The target is a bacterial rhodanese-related sulfurtransferase.

Target sequence: MMTTLTLSSDELVRRAKARIESLTAEDAVALLDDPGTRFVDLRDVRELQREGTVPGALHCPRGMLEFWVDPDSPYHKEAFDTGQRFVLFCALGHRSALATQQLVEMGFGPVCDIEGGFKAWREAGGAVDKKD

Starting nanobody, numbered sequentially along the chain: QVQLVESGGGMVQPGGSLRLSCAASGFTFEDYSMSWVRRAPGKGPEWVSDIIAKSGMMYYADSVKGRFTISRDNAKNTLYLQMNSLKPEDTALYYCVKLASVTKSGGPSWGQGTQVTVSS

Folding the sequences together gives this model.
């Protein structure tokens, strides 16, 4: 017997997108050097190694995000203790939509994501930080 | 030479309004996205709002949504922040910031700031 999910991952992403703010990739690129903005790369480290990342982005493993932002967590990172707007991204904007919605529910902000993720960032001509 | 000169700050009671202005010169104003950033005593900079040159989109920190309105007049090279329903926690030095172009080096440029004080 196959278990039928009552709520699909696509529907979770759709619901998250309805409840969060997203920047178009073009607007996100315009904010690269904004002192009030911090980009956060949620992708796996191998994705960064192969494709690069947004210059100056904080790499935060998706699985640790909630604990890094929480000032009462022993895993808290001070990089999240600023008055900056945090712009989360992943490869395509699905993981980041779910993550952003979770942070909004926790009361963390300002926070948003990049519509279309790192793929859209590159297509908009955004700068990429690579080690090669 | 880039110059950003903020004005319009002052003392107001809670619930009051102020309109900040930022006179810009030394660059092609309409080509650059602009931001308002504030700094409360003893704290680091806090993002308030920005307006994107290309898209015209305006973004606001949750703490100011519905109370503050960013706008620009490209003919007058001036950026504005209309602040309504002011609260004591809005007390800060407010900076006008010219954001860098994606294709150019040099980073952002800051004005000198204008003080806003909200107290009884």

All structures and outcomes here are computational predictions, and none has been checked by experiment.

## Candidate 1: Leu99Gln

Leu99, in the binder's CDR3, rests against target Asp34. With glutamine in its place, computed binding goes down sharply, and the starting design remains the incumbent. No reliable complex is predicted, possibly because this position needs a nonpolar side chain despite its acidic neighbor.

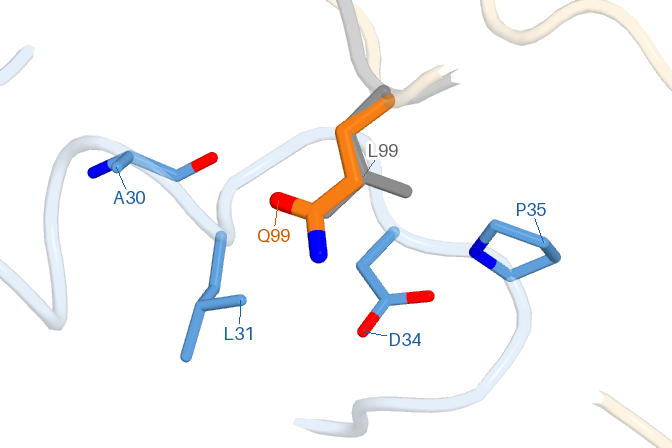
Leu99Gln is overlaid on the incumbent's pose, with the old side chain gray, the new one orange, and target Ala30, Leu31, Asp34 and Pro35 blue. Dashes in these pictures mark polar contacts in a single prediction; only those that persist from model to model count as bonds in the text.

## Candidate 2: Pro108Gln

Glutamine replaces CDR3 Pro108, which lies against Pro35 in a target loop. The candidate is expected to be a much weaker binder. Its placement is uncertain, but removing proline may cost both a ring-to-ring contact and backbone rigidity.

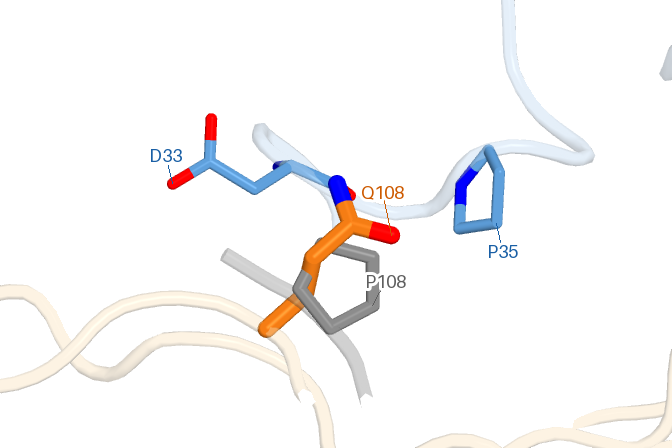
Pro108Gln is shown with target Asp33 and Pro35.

## Candidate 3: Pro108Lys

The same proline, the partner of target Pro35, becomes lysine. Computed binding falls steeply, and the new contacts cannot be assigned. A positive charge could suit the nearby target aspartates, yet it apparently cannot make up for the ring.

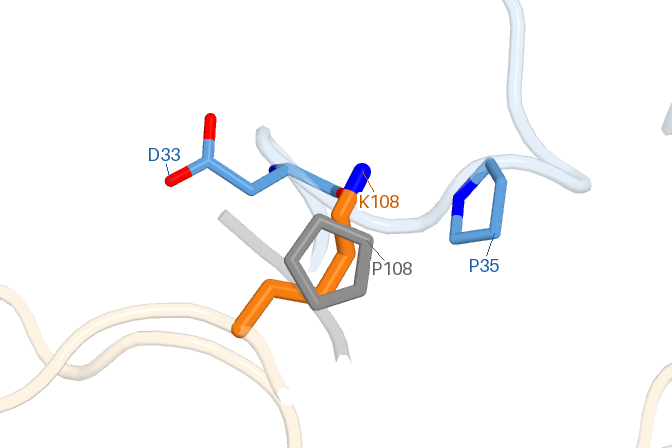
Pro108Lys appears beside target Asp33 and Pro35.

## Candidate 4: Asp50Gln

Asp50 in CDR2 forms a salt bridge with target Arg85, touches target Leu31 and sits near the like-charged target Asp34. Glutamine here gives a far weaker predicted binder, with no dependable pose. Losing the salt bridge probably outweighs any relief from repulsion.

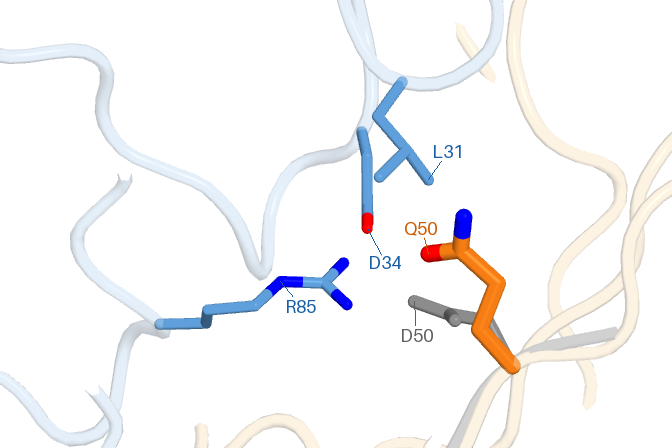
Asp50Gln is overlaid on the incumbent's pose near target Leu31, Asp34 and Arg85.

## Candidate 5: Val102Tyr

Tyrosine replaces CDR3 Val102, which meets Val29 on a target helix. Computed binding goes down by a wide margin. The binding geometry is unresolved, though a large ring may fit poorly where two compact valines meet.

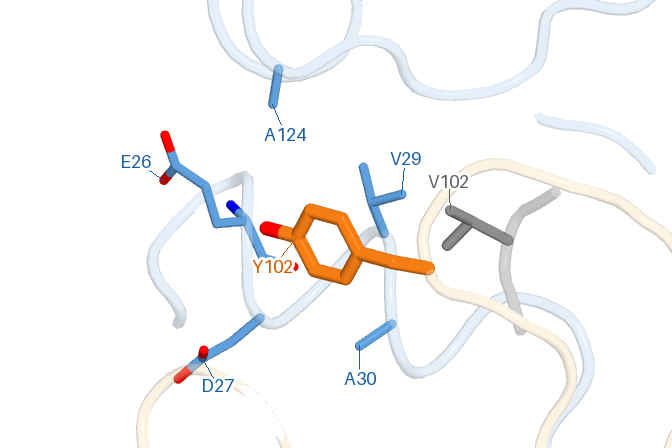
Val102Tyr is shown with target Glu26, Asp27, Val29, Ala30 and Ala124.

## Candidate 6: Ala100Gly

This mutation removes the methyl group of CDR3 Ala100, a residue in contact with target Asp33. The candidate is expected to be a stronger binder and becomes the incumbent, so Gly100 is carried forward. Glycine only grazes target Ala30 and Asp33, which does not explain the gain. Its backbone freedom may help the loop settle.

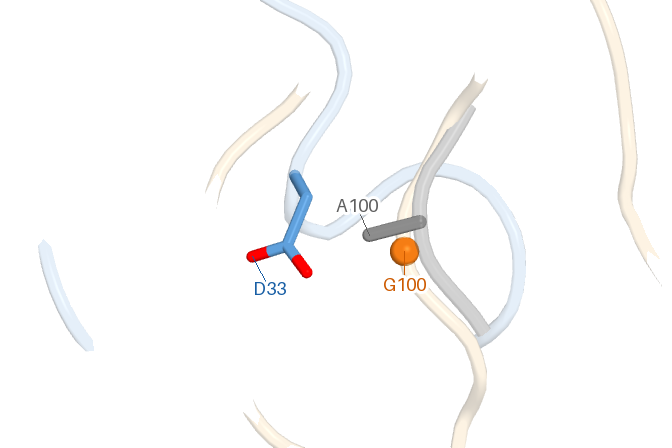
Ala100Gly appears beside target Asp33.

## Candidate 7: Ile52Leu

Ile52 in CDR2 nestles against Asp27, Ala30 and Leu31 of the target helix. Changing it to leucine greatly lowers computed binding and leaves no trustworthy pose. The two side chains share size and nonpolar character, so the position of the branch likely matters.

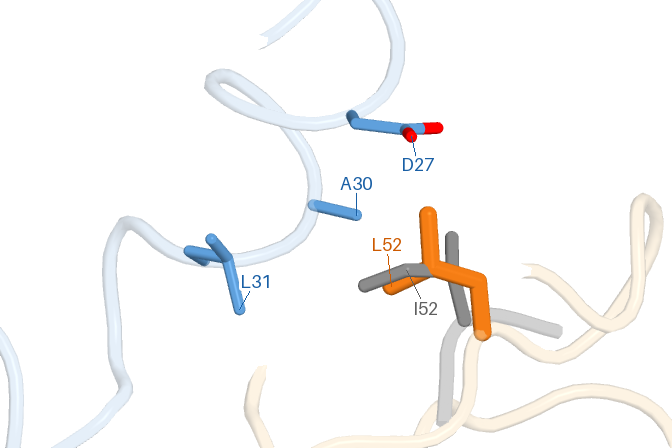
Ile52Leu is superimposed on the incumbent's pose with target Asp27, Ala30 and Leu31.

## Candidate 8: Leu99Phe

Binder Leu99, next to target Asp34, becomes phenylalanine. A much weaker binder is expected, and its contacts are uncertain. Taken with the glutamine result, this suggests that the site needs leucine's shape as well as its hydrophobicity.

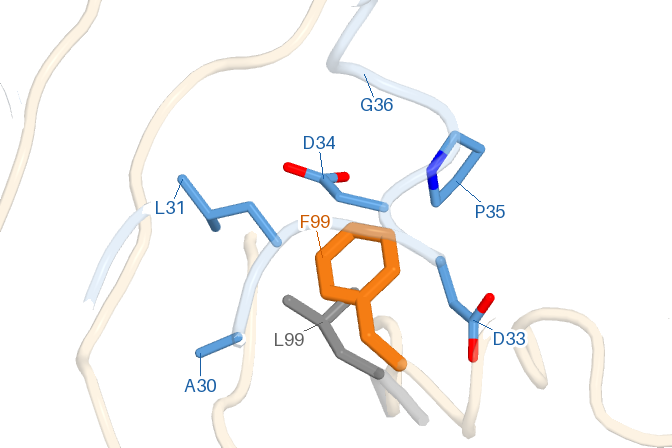
Leu99Phe is overlaid on the incumbent's pose near target Ala30, Leu31 and Asp33 through Gly36.

## Candidate 9: Val102Phe

Phenylalanine takes the place of binder Val102, opposite target Val29. Computed binding drops heavily, with no well-defined complex. Since phenylalanine lacks tyrosine's hydroxyl, ring bulk is the likelier problem in both mutations.

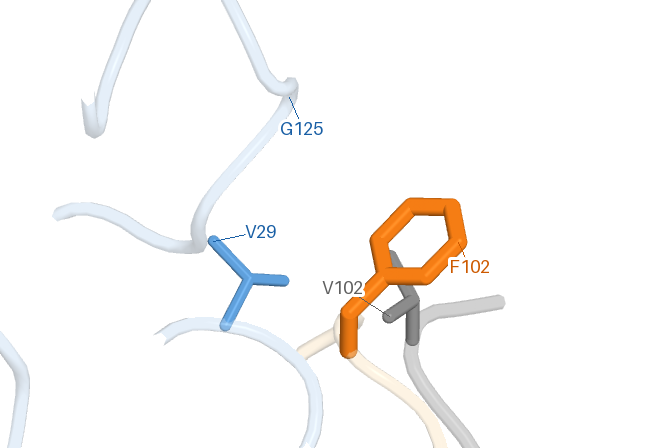
Val102Phe is shown with target Val29 and Gly125.

## Candidate 10: Asp50Arg

Arginine reverses the charge of binder Asp50, which pairs with target Arg85 close to target Asp34. This candidate is expected to bind far more weakly. Its pose is unreliable, but the mutation plausibly turns attraction to Arg85 into repulsion while adding bulk.

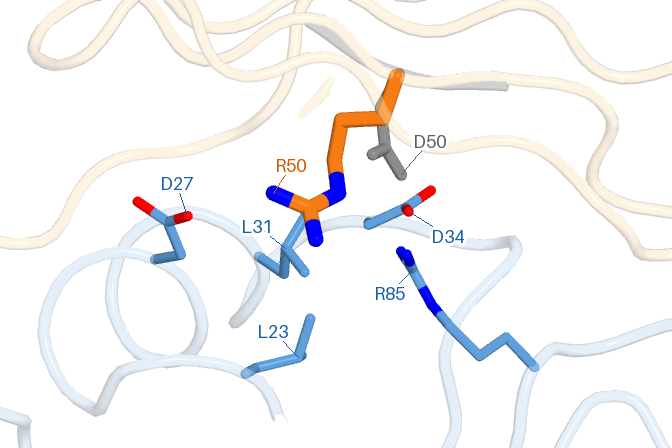
Asp50Arg is superimposed on the incumbent's pose with target Leu23, Asp27, Leu31, Asp34 and Arg85.

## Candidate 11: Ser33Glu

Ser33 in CDR1, which just brushes target Ala30, becomes glutamate. Computed binding goes down sharply, and no credible arrangement emerges. A longer, acidic side chain may crowd the target helix or repel its Asp27.

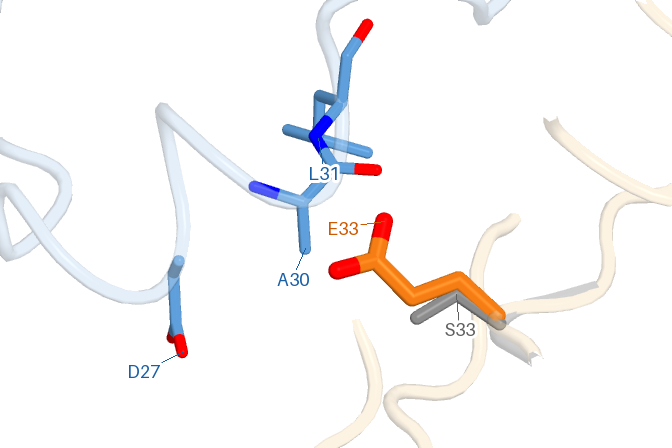
Ser33Glu is overlaid on the incumbent's pose near target Asp27, Ala30 and Leu31.

## Candidate 12: Asp50Tyr

Tyrosine replaces binder Asp50 amid target Leu31, Asp34 and Arg85. The result is a much weaker predicted binder that cannot be placed with confidence. All three replacements at this position remove the negative charge, pointing to the salt bridge as the likely common loss.

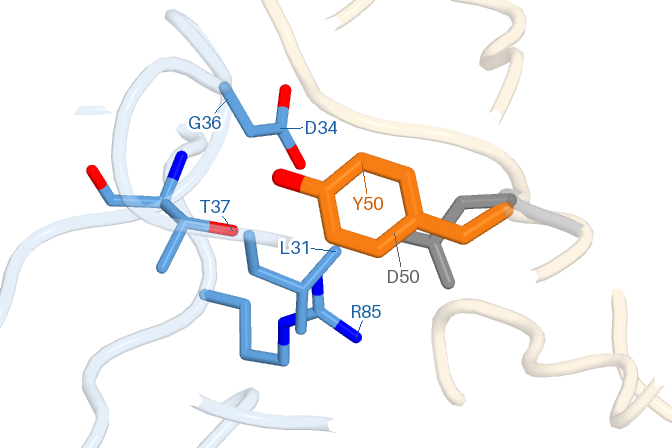
Asp50Tyr is laid over the incumbent's pose with target Leu31, Asp34, Gly36, Thr37 and Arg85.

## Candidate 13: Gly106Arg

Gly106 in CDR3 makes only glancing contact with target Asp33. With arginine there, computed binding goes down. Arg106 also just skims Asp33 and forms no salt bridge. Elsewhere, binder Leu99 gains contact with target Leu31 while binder Met57 loses contact with target Asp27, so the cost may come from a shift in the interface.

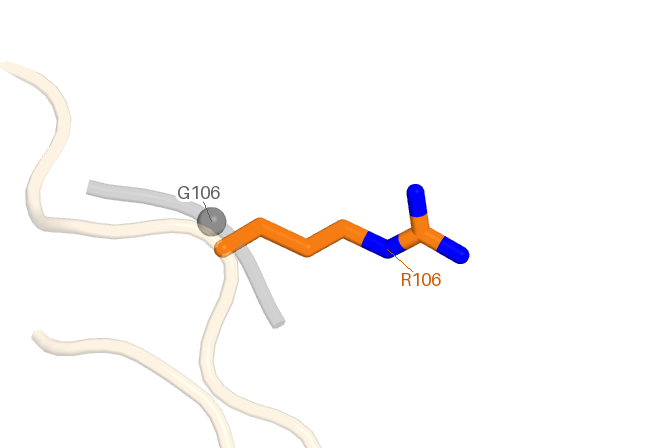
Gly106Arg is shown with no target residue near enough to be drawn.

## Candidate 14: Ser35Asn

Asparagine replaces CDR1 Ser35, which lightly touches target Asp34. The candidate is expected to be a far weaker binder. Its contacts are undetermined, but there may be little room here for anything larger than serine.

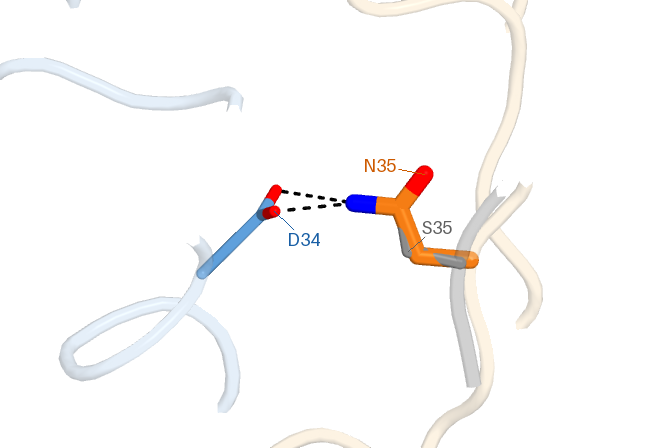
Ser35Asn appears beside target Asp34.

## Candidate 15: Leu99Asn

Binder Leu99, lying against target Asp34, becomes asparagine. Computed binding falls far below the incumbent's, without a reliable pose. Asparagine branches much as leucine does but is polar, which supports a need for nonpolar surface as well as fit.

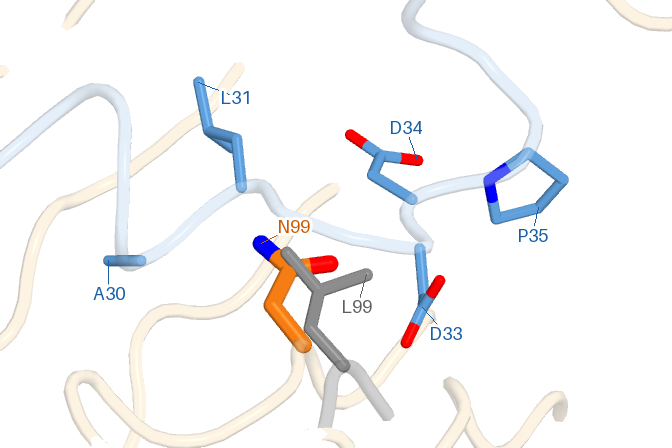
Leu99Asn is shown with target Ala30, Leu31, Asp33, Asp34 and Pro35.

## Candidate 16: Met57Arg

Arginine replaces CDR2 Met57, which leans on target Asp27. Computed binding goes up greatly, and this candidate becomes the incumbent. Arg57 forms a salt bridge with Asp27 and a hydrogen bond to target Thr24. The gain probably comes from giving an acidic, polar patch a complementary partner.

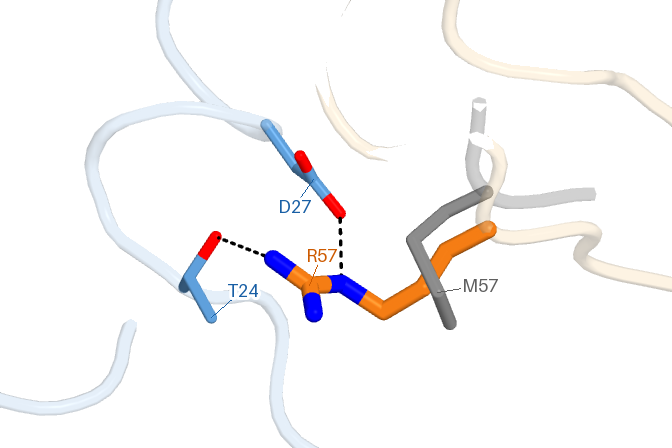
Met57Arg is shown with target Thr24 and Asp27.

## Candidate 17: Arg57Lys

Binder Arg57, which engages target Thr24 and Asp27, becomes lysine. A weaker binder is expected, so arginine stays. Lys57 scarcely reaches Asp27 and keeps neither the salt bridge nor the hydrogen bond. Charge alone seems insufficient, whereas arginine's longer, forked side chain can serve both partners.

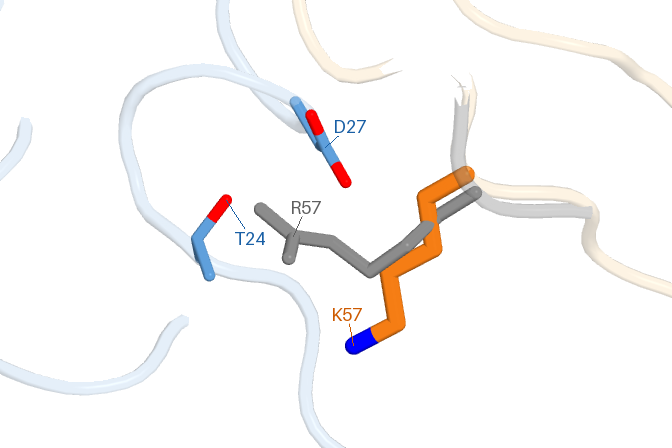
Arg57Lys is shown with target Thr24 and Asp27.

## Final design

The best design carries Met57Arg + Ala100Gly and is expected to be a much stronger binder than the start, with a confidently predicted interface.

Final sequence: QVQLVESGGGMVQPGGSLRLSCAASGFTFEDYSMSWVRRAPGKGPEWVSDIIAKSGRMYYADSVKGRFTISRDNAKNTLYLQMNSLKPEDTALYYCVKLGSVTKSGGPSWGQGTQVTVSS

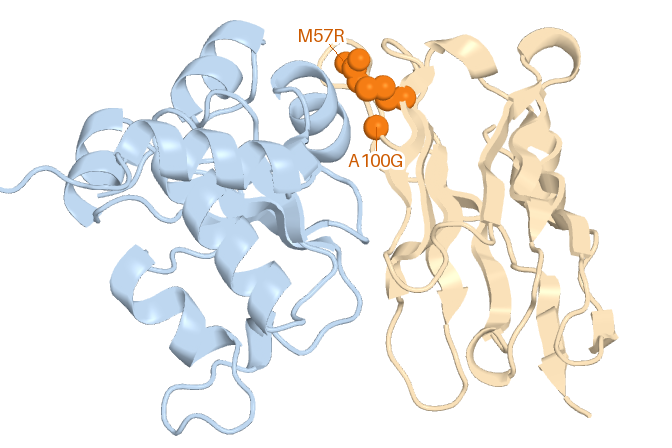
The final complex shows the target in pale blue and the binder in pale orange, with Met57Arg + Ala100Gly marked by orange spheres.

## What the predictions favor

The predictions favor a CDR2 that matches the target's charges: arginine at 57 for target Asp27 and Thr24, and aspartate at 50 for target Arg85. They also favor closely fitted nonpolar side chains, with binder Ile52 on target Asp27 and Leu31, binder Leu99 on target Asp34, binder Val102 on target Val29 and binder Pro108 on target Pro35. Glycine is preferred to alanine at binder position 100.

Other modelled contacts persist but are untested by mutation. Binder Ser55 and Tyr59 hydrogen-bond to target Asp27, binder Lys65 pairs with target Glu21, and binder Val97 and Trp110 meet target Pro35. The binder's framework Trp47 lies against target Gly36, Arg85 and Pro110 and makes a backbone hydrogen bond with target Gly83.

The changes to avoid in the binder are removing the charge at 50, leucine at 52, lysine in place of arginine at 57, amides or an aromatic ring at 99, aromatic rings at 102, and long polar side chains at 108. Lightly touching positions are not necessarily free space, since the predictions also favor keeping binder Ser33, Ser35 and Gly106 small.